# Editing a nanobody against a Lentilactobacillus 2'-5' RNA ligase

The target is a 2'-5' RNA ligase from Lentilactobacillus, or possibly one domain of it. Its site spans strands, loops and helix edges, mixing aromatic and aliphatic side chains with acidic ones. The binder is a 118-residue nanobody. All structures and binding outcomes here are computer predictions, not measurements.

Target sequence: MMRSILIFPKLKNIELIQDVRKEIDPLYPHIRPHISLVFPFDSAAPDHDLIDQLSTTLASFPSFDATFSRVTGDPRSGYIWLAANKGRAEIQSIHDQLYSNPLLAPFKRNDLPYIPHITIGQVQSRKQAQIEISKLQLKGFHCSTRINTVSIERILESDDSDEFYQQKLI

Starting nanobody: QVQLVETGGGLVQPGGSLKLSCAASGSRISLYKMGWYRQAPGKQRELVATMDSVGRTYSEDSVKGRFTISRDNAKNTVYLQMNSLKPEDTAVYYCNANSLRIIGLEYWGQGTQVTVSS

Predicted starting complex, target first:
């Protein structure tokens, strides 16, 4: 069963992000804008075990403000995203605490740094990625939100996101 | 965790055709931008063609019109149909999976040899 743990941020200007994603993000039809915390993993663990671990891990984690304004990415892989500024350390801390959990630790990648972000595109070549990043930087995106909820999704056979649990922060 | 195994390489005459297969295990290919790369002796590995999760394709100019990338999600397999083969297409062909959800995560197969000669 493919699942992940993520944040669905509440963004006032979400339509500006969705307009970009519709054109250049192949995940647009499958999942709304999100911040990945535990990347997709295939596990036989029951849903209630994941819910219990998430609830225990985050029981005393405080809500926090976050901003996303810098368009960057990984042009080699074609990724384009809004990088976290305010709230970056808190998102990182949630990521690290979740992966310290025995149910999730086996799925942690140690070969790449974690960069808190909202993906807005994935294009086919490095050249295309560089062009899109430059164009989007001129738009001056600025997104602010309060992070107060962490979600668990099931990734359906259609690749659609099925959010089945929400853990509130304090 | 994703394993990619290429098959279908071989020796073929100029003007001939081959169909390469890349069988994936450990994850669904629909979660990846799938691609074919090639490396000729003494040259750098170069992109040939890609397909993203929604079926958008890209092909390099040197193979456009001759090579077609496709997939079968039920078989968890990506293909490269190669037509009108030229001696310049001689290379080791590699399958690549680049994650749509995990930045910088990619997997490579071990490659399959394609040789085009009379």
């Amino acid at each position: 069963m493919m699942r992940s743990i993520l944040i669905f941020p509440k963004l006032k200007n979400i339509e500006l992000i969705q307009d970009v994603r519709k054109e250049i993000d192949p995940l647009y039809p499958h999942i709304r804008p999100h911040i990945s915390l535990v990347f997709p993993f295939d596990s036989a663990a029951p849903d209630h075990d994941l819910i219990d671990q998430l609830s225990t891990t985050l029981a005393s984690f405080p809500s926090f403000d976050a901003t996303f304004s810098r368009v960057t990415g990984d042009p080699r892989s074609g990724y384009i995203w809004l990088a976290a500024n305010k709230g970056r350390a808190e998102i990182q801390s949630i990521h690290d605490q979740l992966y310290s959990n025995p149910l999730l630790a086996p799925f942690k990648r140690n070969d790449l740094p974690y960069i808190p972000h909202i993906t807005i595109g994935q294009v086919q070549s490095r050249k295309q990625a560089q062009i899109e990043i430059s164009k989007l930087q001129l738009k001056g995106f600025h997104c602010s939100t309060r992070i107060n909820t962490v979600s668990i999704e099931r990734i359906l056979e259609s690749d659609d996101s099925d959010e089945f649990y929400q853990q509130k922060l304090i | 965790q994703v394993q990619l195994v290429e098959t279908g390489g071989g020796l073929v005459q100029p003007g001939g055709s081959l169909k390469l297969s890349c069988a994936a295990s450990g994850s669904r290919i629909s979660l990846y931008k799938m691609g074919w790369y090639r490396q000729a002796p003494g040259k750098q590995r170069e992109l040939v063609a890609t397909m993203d999760s929604v079926g958008r394709t890209y092909s390099e100019d040197s193979v456009k019109g001759r090579f077609t990338i496709s997939r079968d999600n039920a078989k968890n397999t990506v293909y490269l149909q190669m037509n009108s083969l030229k001696p310049e297409d001689t290379a080791v062909y590699y399958c690549n999976a680049n994650s749509l959800r995990i930045i910088g995560l990619e997997y490579w197969g071990q490659g399959t040899q394609v040789t085009v000669s009379s």

Numbering is sequential along each chain, with no antibody scheme. Initially, the binder's CDR1 reaches target D159, S77 and V123, its CDR2 lies by target P26 and Q124, and its CDR3 meets target F39, Y79, W81 and E153. Each round edits the current lead, the best design so far.

## Round 1: S30T

S30T, in CDR1, is predicted to be tolerated. Serine hydrogen-bonds to target D159, while threonine makes no lasting contact, so that bond appears dispensable. The starting design remains the current lead.

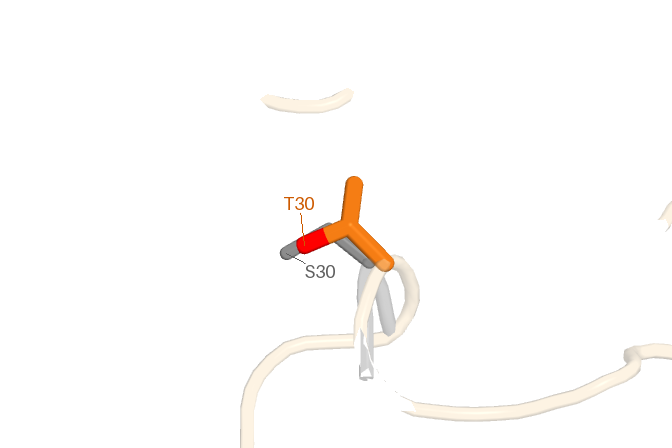
S30T, with the old binder overlaid on the new pose, the old side chain gray and the new one orange; target residues, blue in close-ups, are too distant to appear. Each close-up shows one of several predicted models, with close polar atoms joined by dashes; some don't hold up in repeat predictions, and the text doesn't count them.

## Round 2: T50W

In CDR2, T50W is predicted to be tolerated. Threonine only grazes target Q124, whereas tryptophan rests against it. Binder K33 and R56 lose hydrogen bonds to target V123 and Q124, respectively, perhaps offsetting the added packing. The edit is dropped.

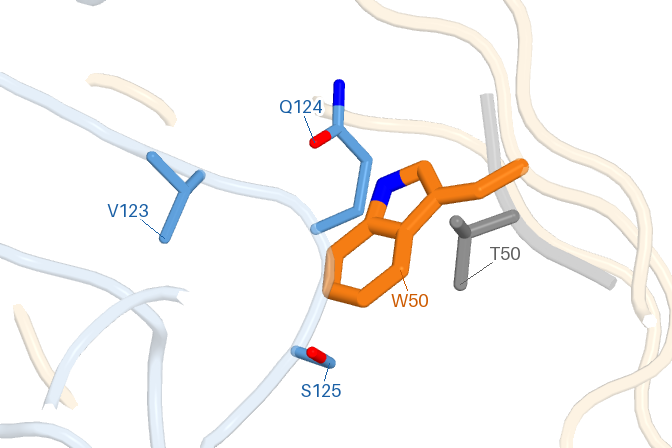
T50W beside target V123, Q124 and S125.

## Round 3: M51H + L105Y

Together, M51H + L105Y are predicted to be tolerated. CDR2 position 51 hardly reaches target Q124 with either side chain, and in CDR3 tyrosine lies against target R109 as leucine does. Binder R56 gains a bond to the backbone of target Q122, while binder L100 loses contact there. Neither edit is kept.

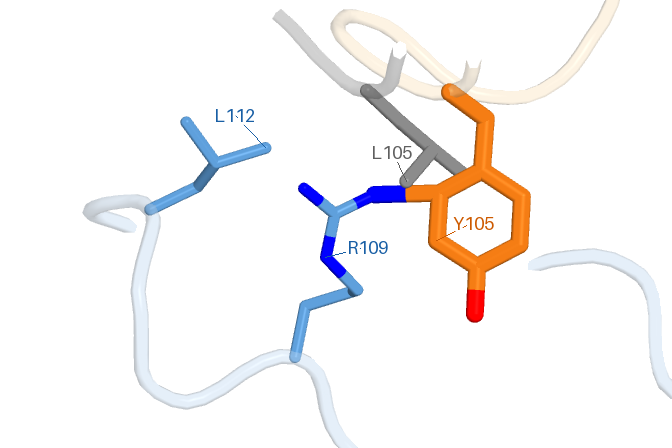
L105Y with target R109 and L112.

## Round 4: R56N + N98T

R56N + N98T is predicted to be tolerated. In CDR2, the shorter asparagine keeps a backbone bond to target Q124 but loses arginine's bond to target E23. In CDR3, threonine gives up packing against target S77. Binder R101 gains a salt bridge to target D159, which may compensate. The current lead stands.

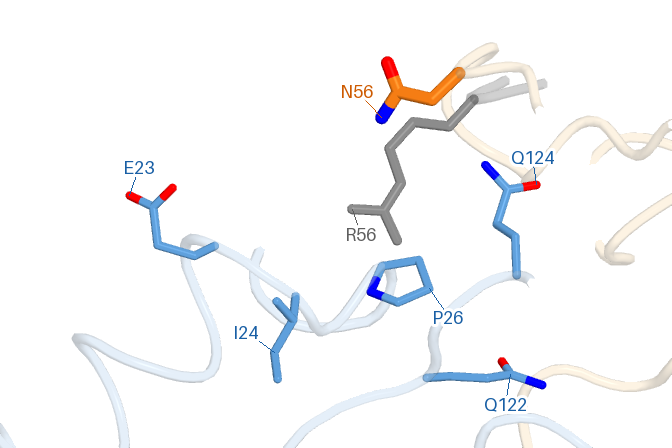
R56N near target E23, I24, P26, Q122 and Q124.

## Round 5: R28V

CDR1's R28V is predicted to be tolerated. Valine loses both arginine's salt bridge to target D159 and its bond to the backbone of target L156. An exposed salt bridge competes with water, which may explain the lack of a penalty. The edit is set aside.

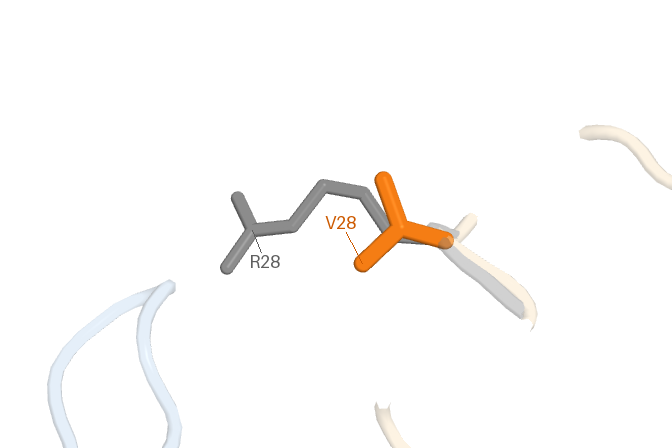
R28V, with the old binder overlaid on the new pose and no target residue close enough to draw.

## Round 6: L105V

L105V is predicted to be tolerated and is not retained. Valine still touches target R109, as leucine and tyrosine do, suggesting that this CDR3 position accepts a range of sizes.

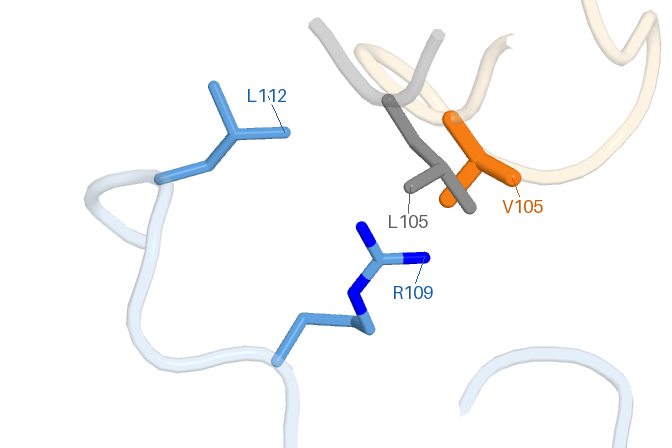
L105V with target R109 and L112.

## Round 7: R28W

R28W is predicted to be tolerated. Like valine, tryptophan loses arginine's contacts and forms no stable replacements, while binder R101 picks up a bond to the backbone of target D159. A charge at position 28 seems optional. The current lead is unchanged.

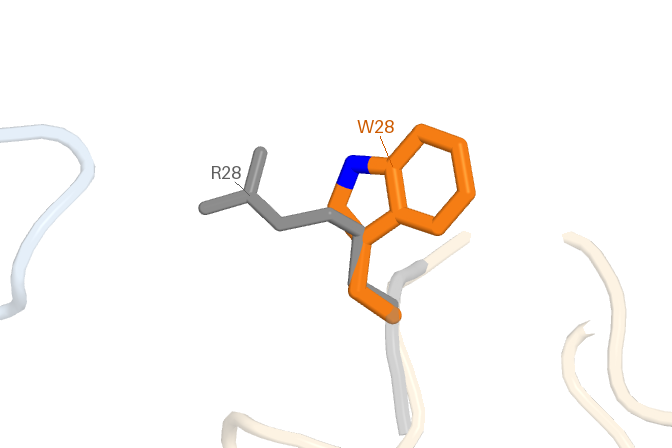
R28W, with the old binder overlaid on the new pose and no target residue within drawing range.

## Round 8: S30H + L100Q

The pair S30H + L100Q is predicted to be advantageous and becomes the current lead. Histidine trades serine's bond to target D159 for a glancing contact with target E157. In CDR3, glutamine shifts from target L27 to P26, keeping the packing against target Q122 and the backbone bond to target Y79. Its amide may suit this partly polar spot.

Binder R101 gains a salt bridge and hydrogen bond to target D159, and binder Y58 reaches target Q128, although binder I102 and L105 lose contact with target F39 and R109, respectively. Neither edit can be credited alone.

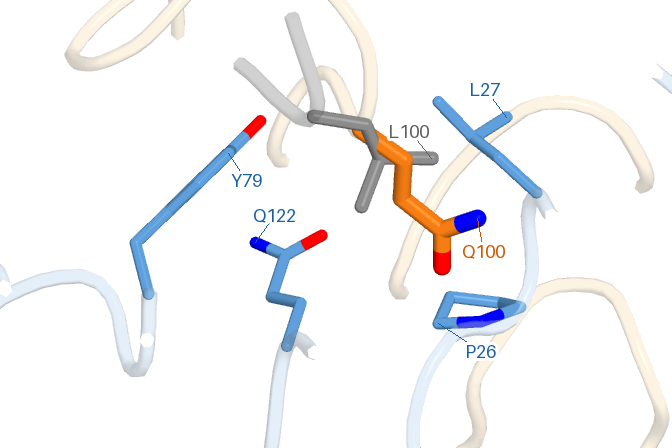
L100Q among target P26, L27, Y79 and Q122.

## Round 9: R101Y

In CDR3, R101Y is predicted to be severely damaging and is rejected. Arginine lies along target L27, P40 and I155 and forms salt bridges with target E153 and D159. The tyrosine variant has no reliable pose, so its contacts cannot be read. Losing a positive charge between two acids is a plausible cause.

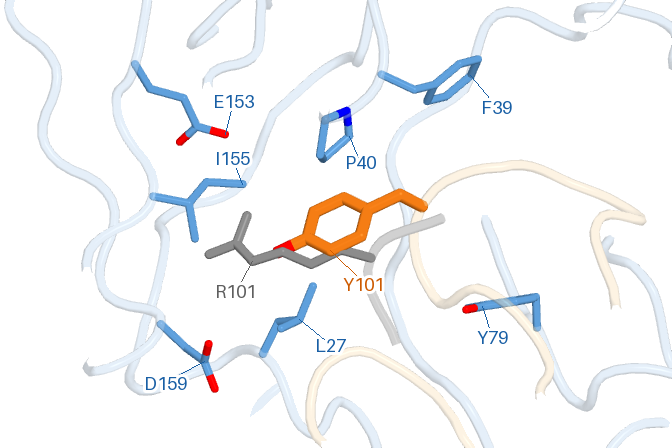
R101Y with target L27, P40, E153, I155 and D159.

## Round 10: L31N + I102V

L31N + I102V is predicted to be tolerated. In CDR1, asparagine keeps leucine's contact with target D159 and adds a hydrogen bond. In CDR3, valine touches target F39 as well as P40. These extra contacts bring no computed gain, and neither edit is carried forward.

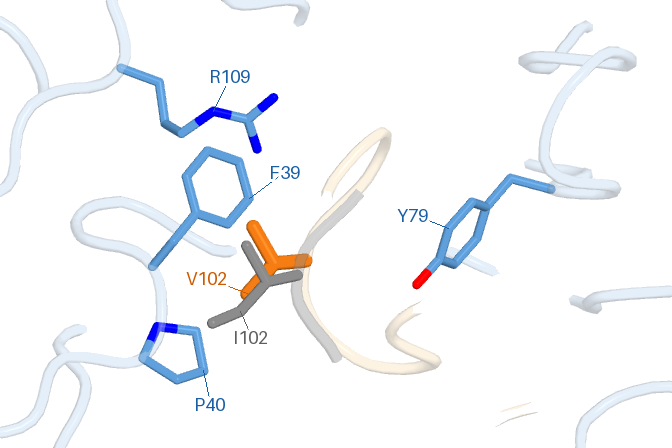
I102V beside target F39, P40, Y79 and R109.

## Round 11: K33Y

The CDR1 edit K33Y is predicted to be strongly damaging. Lysine hydrogen-bonds to the backbones of target S77 and V123. Tyrosine loses both bonds, instead bonding to target Q122 and pressing against target P26 and Q122–Q124. Binder V54 and Y58 also lose packing. A slender amine probably fits here better than a ring, and lysine stays.

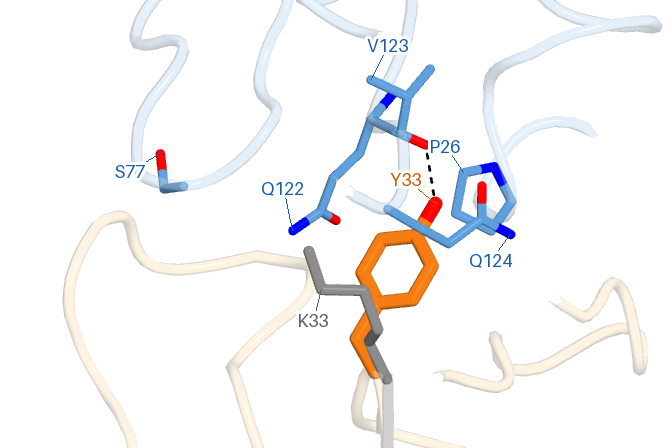
K33Y among target P26, S77, Q122, V123 and Q124.

## Round 12: I103P

I103P is predicted to be highly advantageous and joins the current lead. Proline keeps isoleucine's packing against target Y79 and W81 and adds target F39, though a backbone bond to target R109 disappears. Binder I102 and L105 regain target F39 and R109, respectively. Proline stacks well against aromatic rings, and its rigidity may hold CDR3 in a matching shape.

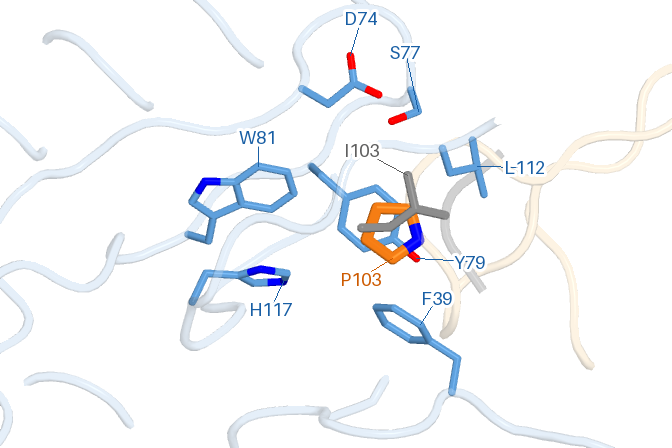
I103P with target residues including F39, Y79, W81 and H117.

## Round 13: V54F

For CDR2, V54F is predicted to be severely damaging. Valine rests on target P26. Phenylalanine touches target D25 as well, while binder R56 loses contact with target I24. The larger ring may crowd this loop, though the contacts only partly explain so large a loss. Valine is retained.

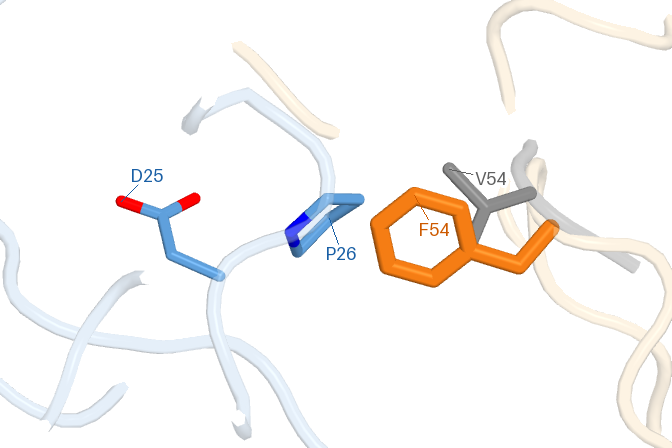
V54F against target D25 and P26.

## Round 14: I102W

I102W is predicted to be advantageous and enters the current lead. Isoleucine touches target F39 and P40. Tryptophan leaves P40 and spans target F39, R109 and L112, while binder L105 shifts from R109 to L112. The broad indole likely covers more nonpolar surface and may interact favorably with the target arginine's charge.

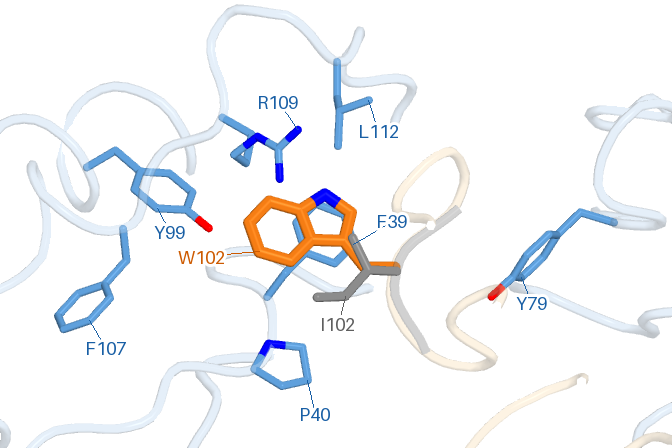
I102W with target residues including F39, P40, R109 and L112.

## Round 15: T50H

T50H is predicted to be damaging and is discarded. Histidine turns threonine's faint contact with target Q124 into a hydrogen bond to its backbone, while a backbone bond to target Q122 passes from binder S99 to Q100. These changes do not explain the loss, and bulk alone is an unlikely cause, since tryptophan is tolerated in an earlier lead.

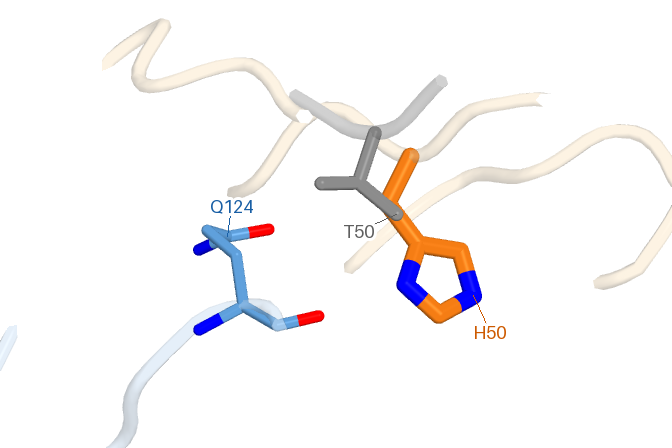
T50H beside target Q124.

## Round 16: S99Q

In CDR3, S99Q is predicted to be damaging. Serine's backbone bonds to target Y79 and Q122, but glutamine keeps only the Y79 bond. The longer side chain adds no contact and may disturb the loop's shape, so serine stays.

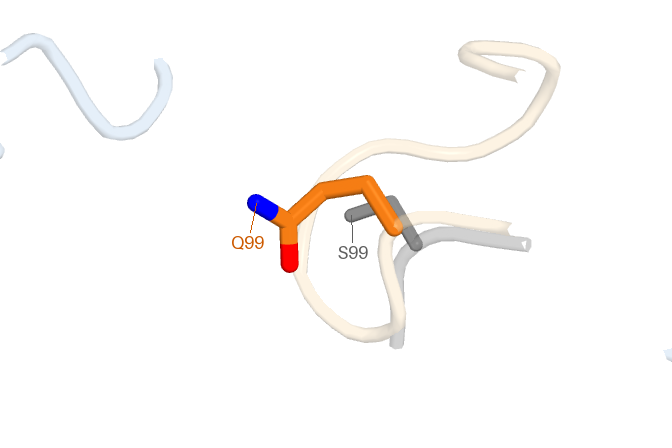
S99Q, with no target residue near enough to draw.

## Round 17: G104F

G104F, also in CDR3, is predicted to be tolerated. Glycine skims target D74, S77 and L112, whereas phenylalanine settles against target D74, W81, P113 and I115. Binder S99 loses its bond to target Q122, possibly cancelling the benefit. The edit is not kept.

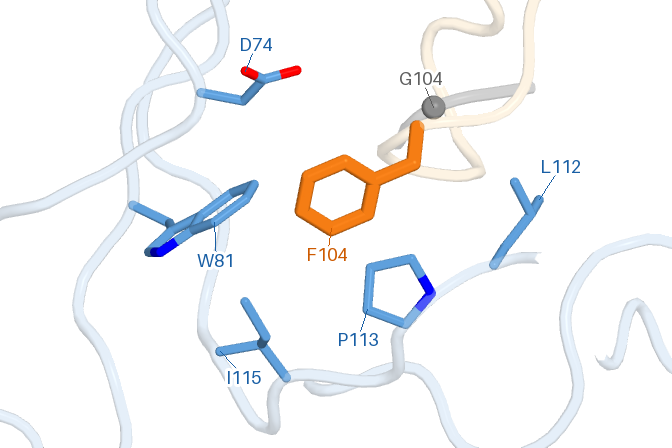
G104F among target D74, W81, L112, P113 and I115.

## What this target wants from a binder

The best design carries S30H + L100Q + I102W + I103P. Its modelled interface is confident, and it is predicted to bind far better than the starting nanobody.

Final nanobody: QVQLVETGGGLVQPGGSLKLSCAASGSRIHLYKMGWYRQAPGKQRELVATMDSVGRTYSEDSVKGRFTISRDNAKNTVYLQMNSLKPEDTAVYYCNANSQRWPGLEYWGQGTQVTVSS

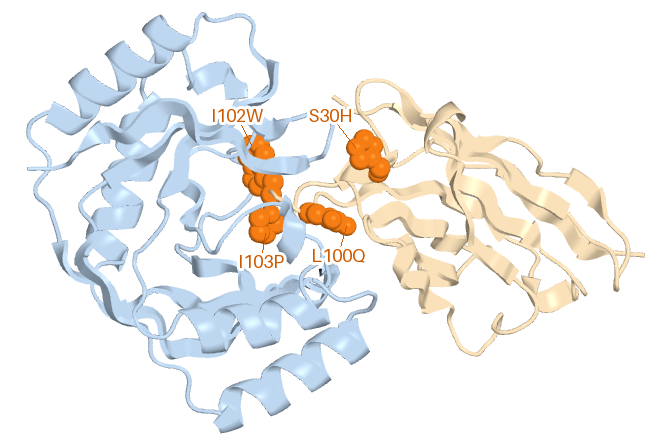
The final complex, with the target pale blue, the binder pale orange and side chains that differ from the start as orange spheres.

The predictions favor an interface centered on CDR3: arginine at 101 to pair with target E153 and D159, a broad aromatic at 102 across target F39, R109 and L112, and proline at 103 against target F39, Y79 and W81. Binder H30 and Q100 are supported only as a pair.

Around this core, the predictions favor lysine at 33 for the backbones of target S77 and V123, compact valine at 54 on target P26, and small serine at 99. Binder positions 28 and 105 appear permissive. They disfavor tyrosine at 33 or 101, phenylalanine at 54, histidine at 50 and glutamine at 99. Extra contacts alone are a poor guide, since several edits add them with no predicted benefit.